Target, a stress-response A/B barrel domain-containing protein from Pseudomonadota (possibly one domain of it): MIRHVVLIRFRSDMSEAQISAIFNELHELEGRLPGLRAITSGRSKSPEKMERGYMHGFVADFDDWDALQAYQDDLQHQNVGAKLVASAESGKEGILCFDIEVIDRAD
Binder at the start, a 126-residue nanobody: QVQLQESGGGLVQAGGSLRLSCAASERFLIYFDSGWFRQGPGKEREFAAAISDDGGSTYYADSVKGRFTISRDNDKNTVYLQMNSLKPDDTAVYYCAARLFFRPRGYRRPEKYLYWGQGTQVTVSS

Predicted complex (target, then binder):
Amino acid sequence: MIRHVVLIRFRSDMSEAQISAIFNELHELEGRLPGLRAITSGRSKSPEKMERGYMHGFVADFDDWDALQAYQDDLQHQNVGAKLVASAESGKEGILCFDIEVIDRAD
Amino acid sequence: QVQLQESGGGLVQAGGSLRLSCAASERFLIYFDSGWFRQGPGKEREFAAAISDDGGSTYYADSVKGRFTISRDNDKNTVYLQMNSLKPDDTAVYYCAARLFFRPRGYRRPEKYLYWGQGTQVTVSS
């Protein structure tokens, strides 16, 4: 399973309602793209307060790397991605992507 | 929403040169890979050239290699297509297109591009 983690530093002129609307568009991909398992999104409520300004994010889980690539190629996803870049502080510098291959630990 | 606008098309004699420009709304083109596609009379839209968002990679169709040069000026938010040694077969409507920088492949495929300009006519007379 591939876990796609995206953290966003939104511009200060973006409201929570506007941010939620973007994440709702992202959630519309669930059930449409083969191999996309789930998307979860939200605002950090971490008591550690180590977000470094990346206060919002989402996690998308995929069956494999081919499913992640199909998501990246999808035009509806590309449209959401364009909104994220336009809404981010300093464009793509305000977007942190982190992809991991989730492997069961041998305990 | 990104708005793309081509300019620099026109009528030119064979062997001549034209420079096409593609301008976008502020902030957006610097975050996108850009491409030029063309559609000749009675033909399907075909790939001509592409450039990565940072300008580090360029790609060309075999039919234009050595004659066309794609470039970008991110300060002006503009992508260019320098077309030299033009042939009558280069006659087409030329379209600028943009896709998000996240994609590693598919720069030759028009269905992978999110935004498109309206096109500019290039006519090469013999």

Both chains are numbered sequentially, not by an antibody scheme. The binding effects reported here were computed from predicted structures, not measured, and whether any of these designs binds in reality is unknown. Each round altered one or two binder residues in the template, the best design so far.

The target site was mostly helical. Its small nonpolar residues A82, V85 and A86 lay near G81, with L75, Q78 and N79 alongside. D73 offered a negative charge and K92, next to the loop residues S90 and G91, a positive one. In the starting model, binder CDR1 placed F28 on A86, F32 on A82, and Y31 against V85, G91 and K92. In CDR2, D53 formed a salt bridge with K92. In CDR3, L100 packed on Q78, G81 and A82, and its backbone hydrogen-bonded to Q78; L114 covered Q78 and N79; Y115 met A82; F101 lay on K92 and R103 on Q72. K112 paired with D73 through its charge and with Q78 through its backbone.

### Round 1: L100Q

The mutation replaced the CDR3 leucine that packed on Q78, G81 and A82. L100Q was predicted to destabilize the complex severely, and the template was unchanged. The model found no reliable placement for the variant, so it showed no new contacts to interpret. A likely reason is that glutamine's polar side chain was a poor substitute for leucine beside G81 and A82.

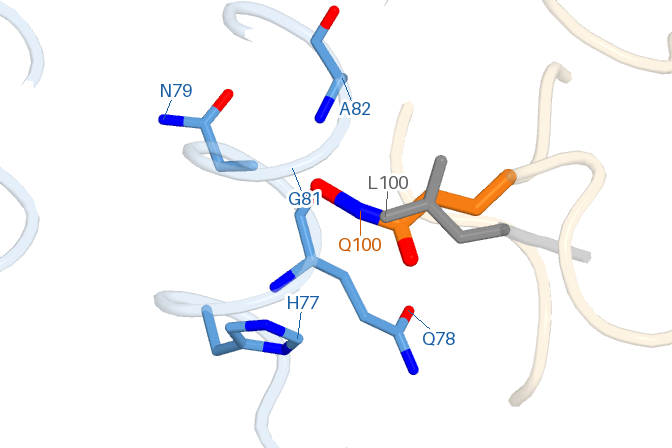
L100Q in close-up, with the old side chain gray, the new one orange and target residues H77, Q78, N79, G81 and A82 blue. The close-ups each come from a single predicted structure, whose polar contacts are dashed; the text follows the consensus of the predictions, so the two can differ.

### Round 2: Y31Q and K112N

Y31 in CDR1 had packed on V85, G91 and K92, while K112 in CDR3 had held D73 by a salt bridge and Q78 by a backbone hydrogen bond. The pair ranked higher than the template and replaced it. Q31 now packed on G91, and its side chain hydrogen-bonded to the backbone of K92. N112 kept the backbone bond to Q78 and rested on D73 without the charge pairing. F28 gained V85, and F101 lost K92. These contacts do not clearly explain the gain, nor can it be assigned to either mutation.

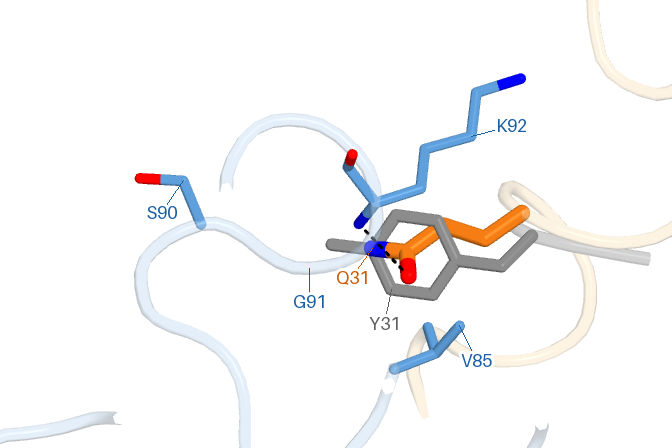
Y31Q beside target residues V85, S90, G91 and K92.

### Round 3: R105K

R105, in CDR3, had no steady contact with the target. Exchanging it for lysine was expected to reduce affinity, and the template stayed in place. K105 did pack on Q69, so the contacts do not account for the loss. Both residues are positively charged, which makes a simple charge effect unlikely.

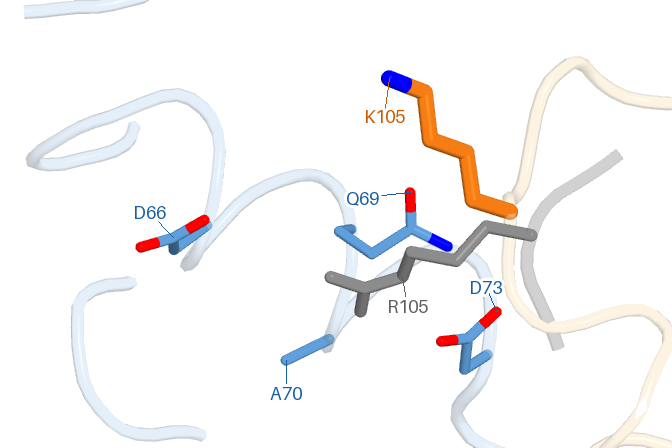
R105K beside target residues D66, Q69, A70 and D73.

### Round 4: D53W and L114Y

D53 of CDR2 formed the salt bridge with K92, and L114 of CDR3 packed on Q78 and N79. With both replaced, the design ranked far lower and was not carried forward. Neither new side chain had a dependable position in the model. Tryptophan cannot supply the negative charge that faced K92, which may have contributed, but the two mutations were not separated.

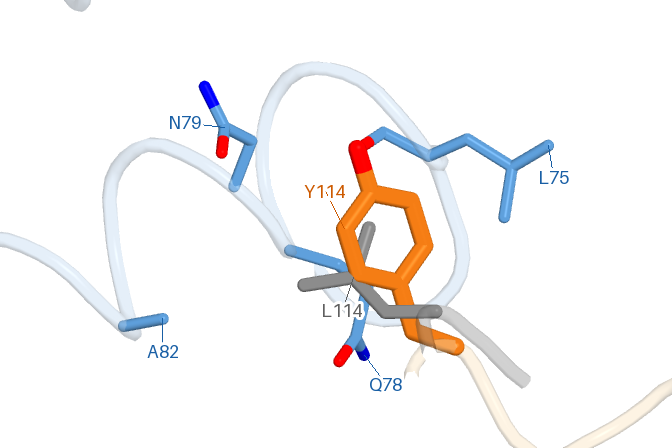
L114Y beside target residues L75, Q78, N79 and A82.

### Round 5: N112Y and L114E

Here N112, which lay on D73 and hydrogen-bonded to Q78 through its backbone, became tyrosine, and L114, packed on Q78 and N79, became glutamate. The complex was predicted to be strongly destabilized, so the template remained. Again the model gave no trustworthy placement. Glutamate put a charge where a nonpolar side chain had packed, a plausible part of the problem, although N112Y may have shared in it.

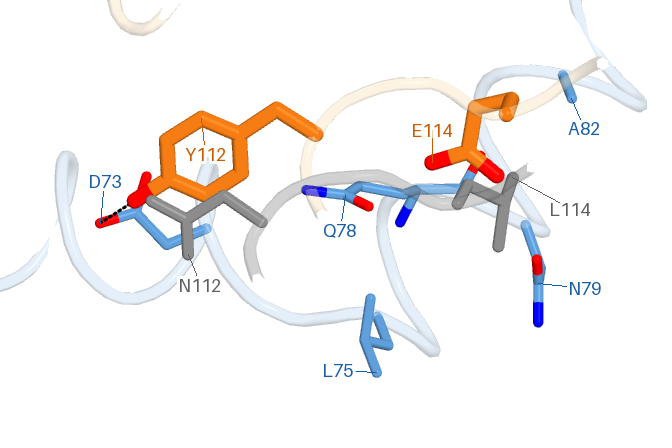
N112Y and L114E beside target residues D73, L75, Q78, N79 and A82.

### Round 6: P104G

P104, in CDR3, made no steady target contact. P104G was predicted to stabilize the complex and became part of the template. G104 came only marginally near Q69, too little to explain the improvement. Glycine is more flexible than proline, so an effect on the loop's shape is possible.

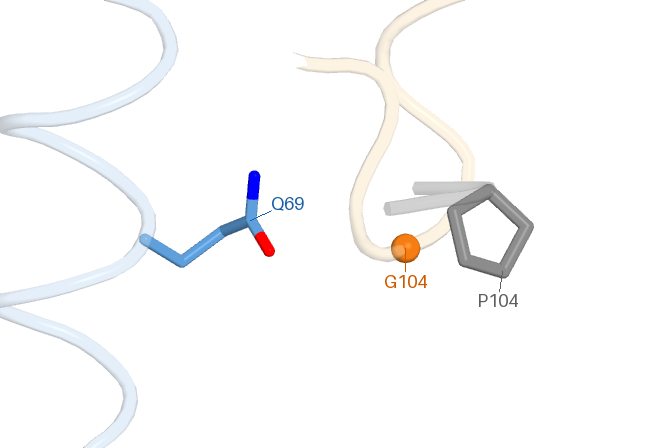
P104G near target residue Q69, with the old binder laid onto the new pose.

### Round 7: Q31Y and Y107G

By this stage Q31 packed on G91 and K92 and hydrogen-bonded to the backbone of K92, with a second bond to K92 from its own backbone. Y107, in CDR3, had no steady target contact. Changing both was expected to enhance affinity, and the double mutant became the template. Y31 again packed on V85, G91 and K92; G107 touched nothing steadily, and L100 no longer packed on Q78. The tyrosine's aromatic ring may have suited V85 better than glutamine did, but Y107G could equally have mattered.

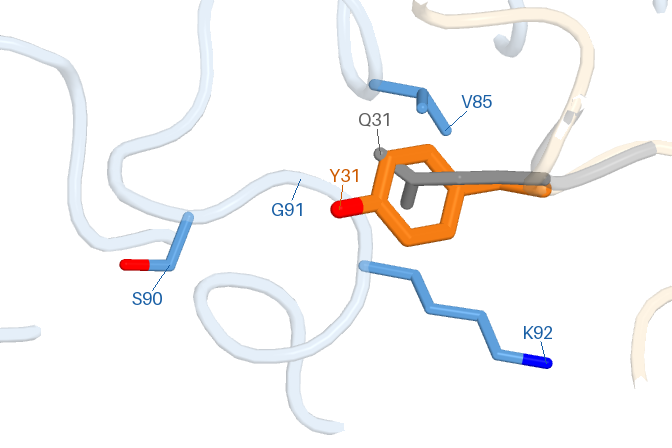
Q31Y beside target residues V85, S90, G91 and K92.

### Round 8: F28H and R99G

F28 packed on A86. In the current template, the side chain of R99 in CDR3 hydrogen-bonded to the backbone of Q72 and formed a salt bridge with D73. Replacing both residues sent the design far down the ranking, and the template was kept. No reliable pose emerged. Glycine has no side chain with which to pair with D73, a likely contributor, though the histidine's share was unresolved.

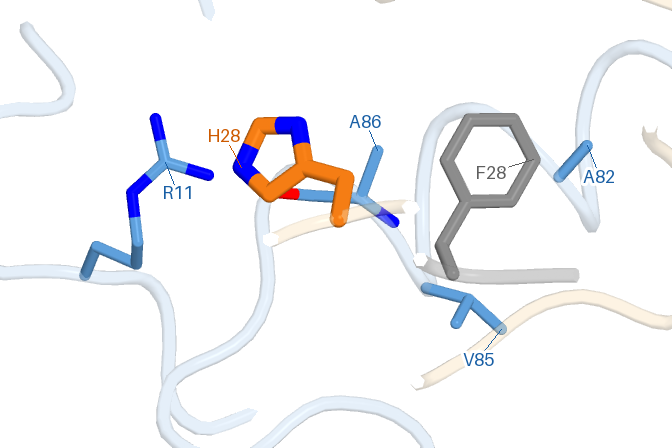
F28H beside target residues R11, A82, V85 and A86.

### Round 9: Y31H

This mutation tested the CDR1 tyrosine that packed on V85, G91 and K92. Histidine was predicted to destabilize the complex, and the template did not change. H31 packed on the same three residues, while L114 lost L75. The contacts at position 31 therefore give no explanation; histidine's smaller, more polar ring may have been less suitable.

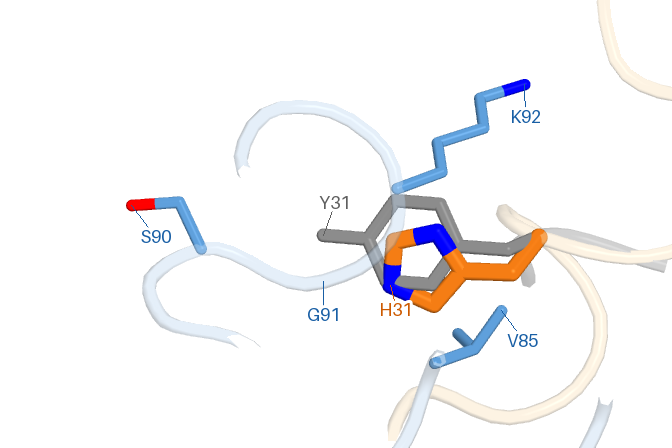
Y31H beside target residues V85, S90, G91 and K92.

### Round 10: L114V

L114 packed on L75, Q78 and N79. Shortening it to valine was expected to reduce affinity greatly, so leucine stayed in the template. V114 still reached L75 and N79 but not Q78. Nearby, N112 exchanged its packing on D73 and its backbone bond to Q78 for a side-chain bond to the backbone of D73; L100 gained V85 and Y115 gained A82. Valine's smaller size probably left the site less well filled.

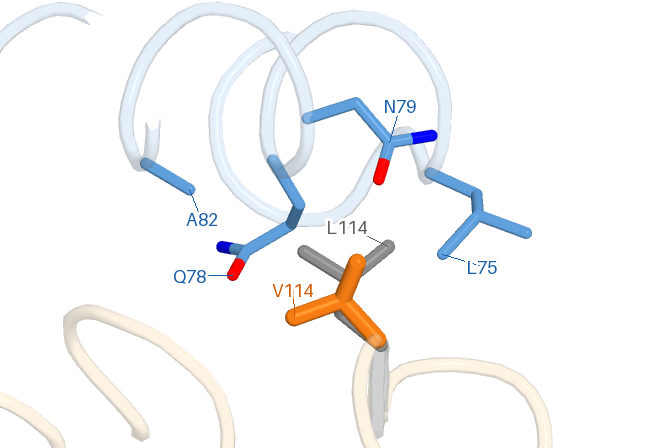
L114V beside target residues L75, Q78, N79 and A82.

### Round 11: F28V and R103L

F28 packed on A86, and R103 in CDR3 made only slight contact with Q69 and Q72. The double mutant ranked lower than the template, which was retained. Neither V28 nor L103 made a steady contact. Valine was probably too small to replace phenylalanine at A86, but R103L was not tested apart from it.

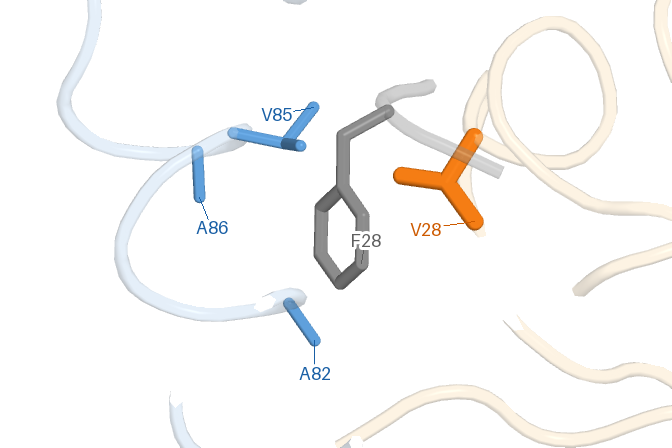
F28V beside target residues A82, V85 and A86.

### Round 12: F28M

The same phenylalanine, still on A86, was next changed to methionine alone. F28M was predicted to destabilize the complex, leaving the template as it was. M28 packed on A82, V85 and A86, more residues than before; L100 gained Q78, and L114 lost L75. Contact at position 28 thus fails to explain the result. Loss of the aromatic ring is one possibility.

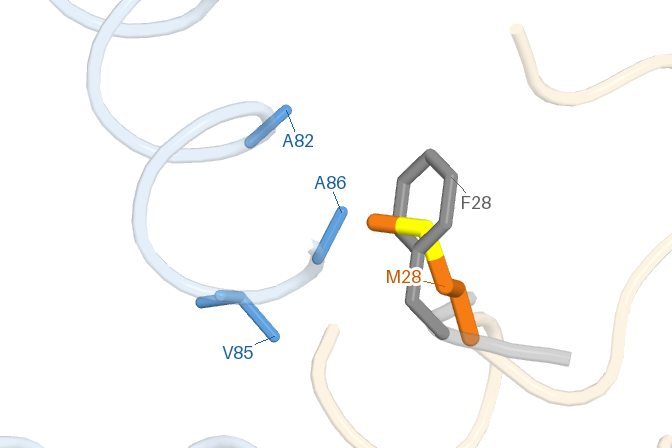
F28M beside target residues A82, V85 and A86.

### Round 13: F32L and N112K

F32 of CDR1 packed on A82, and N112 lay on D73 with its backbone bonded to Q78. Together the mutations were predicted to weaken binding greatly, and they were set aside. L32 lost steady contact, whereas K112 kept both of N112's interactions. F28 gained A82 and V85, and the backbone of Y31 gained a hydrogen bond to K92. Leucine's lack of an aromatic ring may have hurt, but the pair leaves each contribution open.

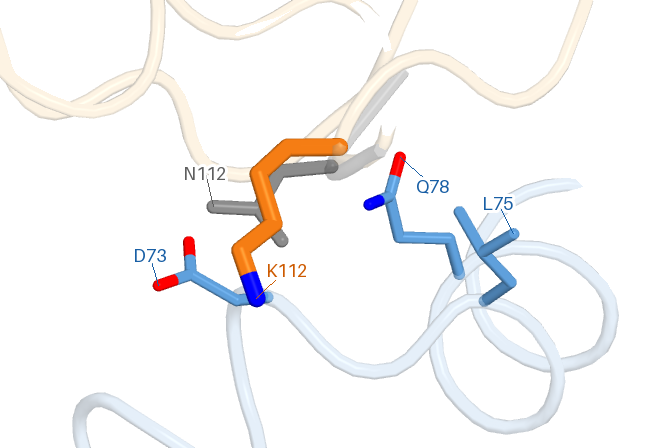
N112K beside target residues D73, L75 and Q78.

### Round 14: Y31F and R99G

Y31F removed only the hydroxyl from the tyrosine that packed on V85, G91 and K92. R99G removed the side chain that bonded to the backbone of Q72 and paired with D73. The design ranked far below the template, which stood. Its pose was too uncertain to read contacts from. Losing the arginine's charge opposite D73 was a probable factor; the effect of Y31F could not be judged.

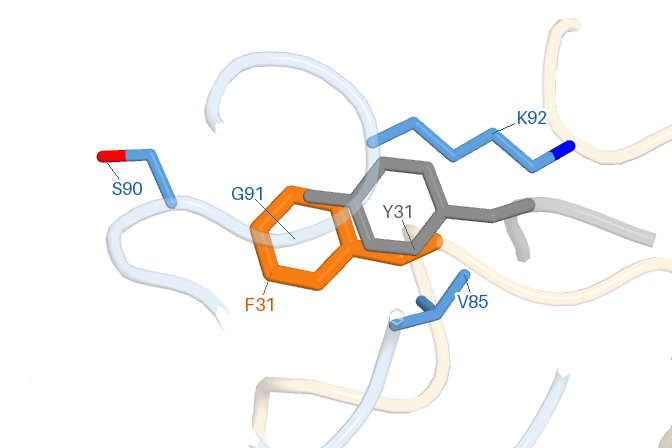
Y31F beside target residues V85, S90, G91 and K92.

### Round 15: R99G

R99G was now made alone, removing the same links to Q72 and D73. It was predicted to destabilize the complex severely, and the template kept its arginine. The model again gave no dependable placement. This single mutation shows that losing R99 was enough for a large predicted penalty, consistent with a need for positive charge near D73.

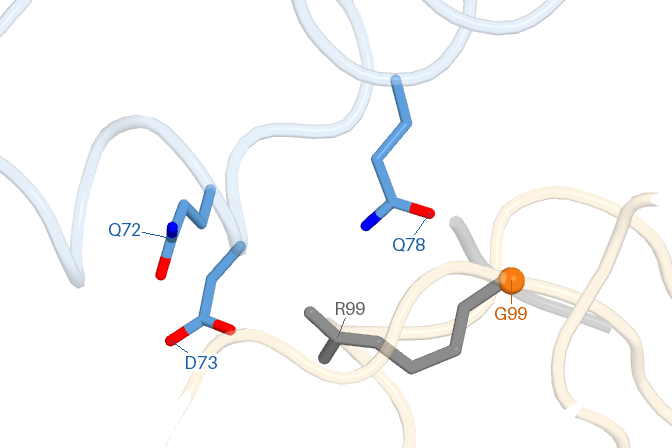
R99G near target residues Q72, D73 and Q78, with the variant laid onto the earlier design's pose.

### Round 16: D53L and Y115R

D53 held K92 through a salt bridge, and Y115 in CDR3 touched A82 lightly. Replacing both was expected to reduce affinity by a large margin; the template was unaltered. L53 packed on K92 but could not pair with its charge. R115 hydrogen-bonded to N79, L100 gained Q78, and L114 lost L75. The missing charge at position 53 may have mattered, though Y115R was also present.

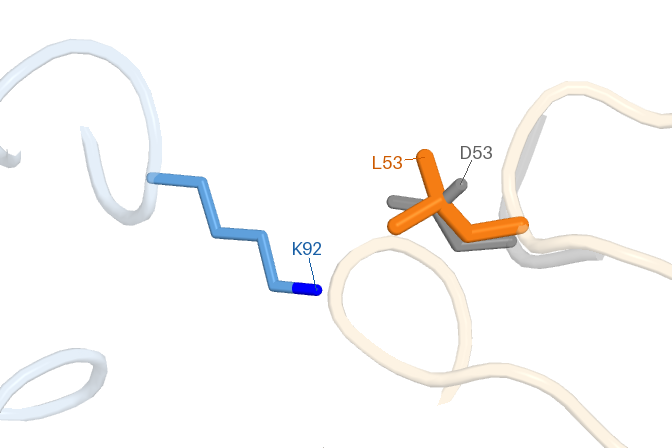
D53L beside target residue K92.

### Round 17: Y115R

Tested alone, Y115R replaced the tyrosine that lightly touched A82. It ranked far lower, and the tyrosine remained in the template. R115 made only slight contact with N79. A long, charged side chain probably suited the neighborhood of A82 less well than an aromatic one.

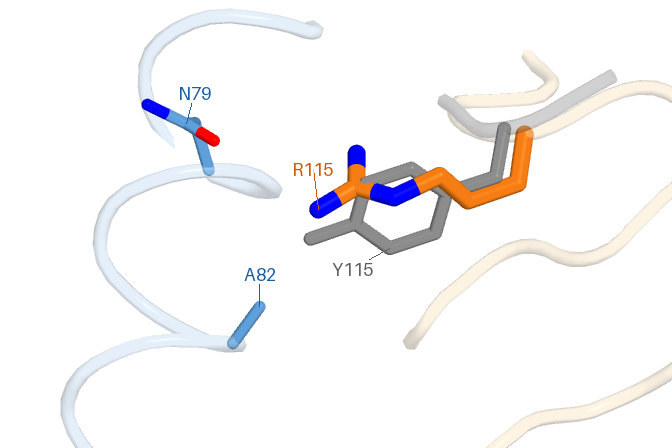
Y115R beside target residues N79 and A82.

### Round 18: D53W and Y115W

This pair again removed the D53 salt bridge to K92 and enlarged Y115, whose contact with A82 was slight. The complex was predicted to be much less stable, and the template was not updated. W53 scarcely met K92, while W115 packed on A82 and the backbone of Y31 gained a hydrogen bond to K92. Loss of the charge pairing is the likelier cause, but Y115W was never isolated.

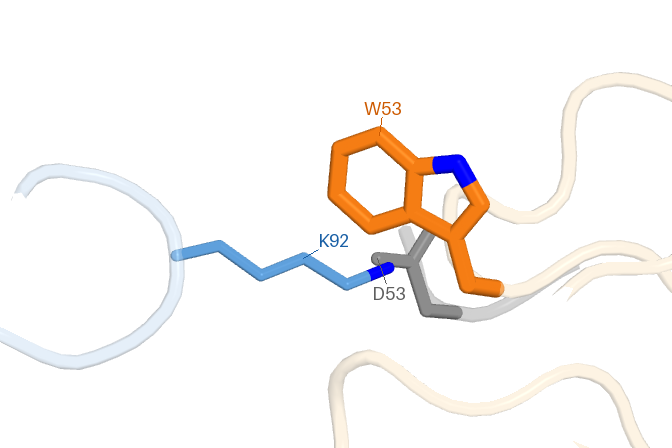
D53W beside target residue K92.

### Round 19: F32V

F32 packed on A82. Changing it to valine alone was expected to reduce affinity sharply, so the template again kept phenylalanine. V32 had no steady contact. L100 gained A82, but F28 lost A86 and L114 lost L75. Valine was probably too small to fill the place of the aromatic ring.

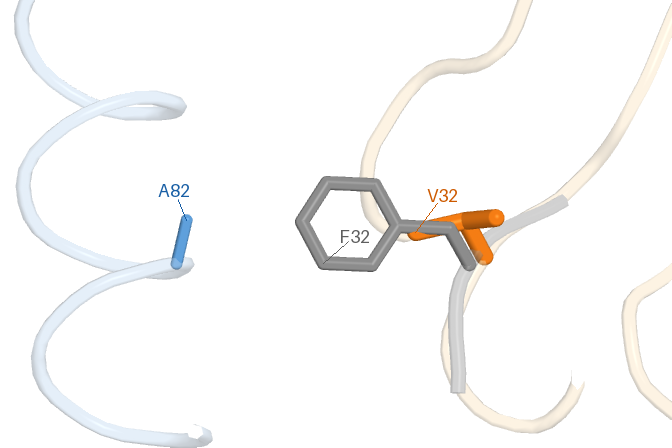
F32V beside target residue A82.

### Resulting design and lessons

The best design was the template set in round 7. It carried K112N, P104G and Y107G relative to the start, with Y31 restored, and was predicted to form a far more stable complex than the starting design.

Best design: QVQLQESGGGLVQAGGSLRLSCAASERFLIYFDSGWFRQGPGKEREFAAAISDDGGSTYYADSVKGRFTISRDNDKNTVYLQMNSLKPDDTAVYYCAARLFFRGRGGRRPENYLYWGQGTQVTVSS

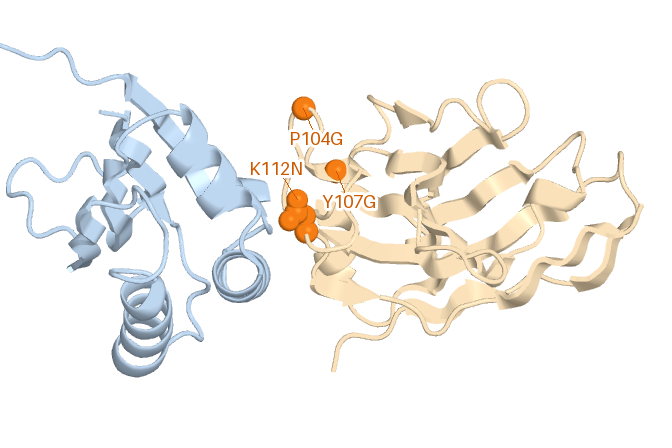
The whole complex, with the target pale blue, the binder pale orange and the side chains that differ from the start shown as orange spheres.

The predictions favored a binder that covered the A82, V85 and A86 patch with aromatic side chains from CDR1. F32 was the clearest case, since valine alone ranked far lower. F28 also ranked above methionine. At position 31, tyrosine ranked above histidine, but glutamine and tyrosine each entered as part of a favorable pair, so their order is unsettled.

In CDR3, leucine was favored at position 100, near G81, where glutamine was strongly disfavored, and at 114, against L75, Q78 and N79, where even valine cost a great deal. Tyrosine was preferred to arginine at 115.

Charge mattered at the edges. R99 opposite D73 was strongly supported by its removal alone. D53 opposite K92 is best kept as well, with less certainty, because it was changed only alongside other residues. Asparagine at 112 came in with Y31Q, so its own value is unproven.

Residues without steady target contact still counted: P104G helped alone, R105K hurt alone, and Y107G was tested only with Q31Y. What the predictions advise against is trimming the large nonpolar side chains, placing polar or charged groups among them, or giving up the arginine that faces D73.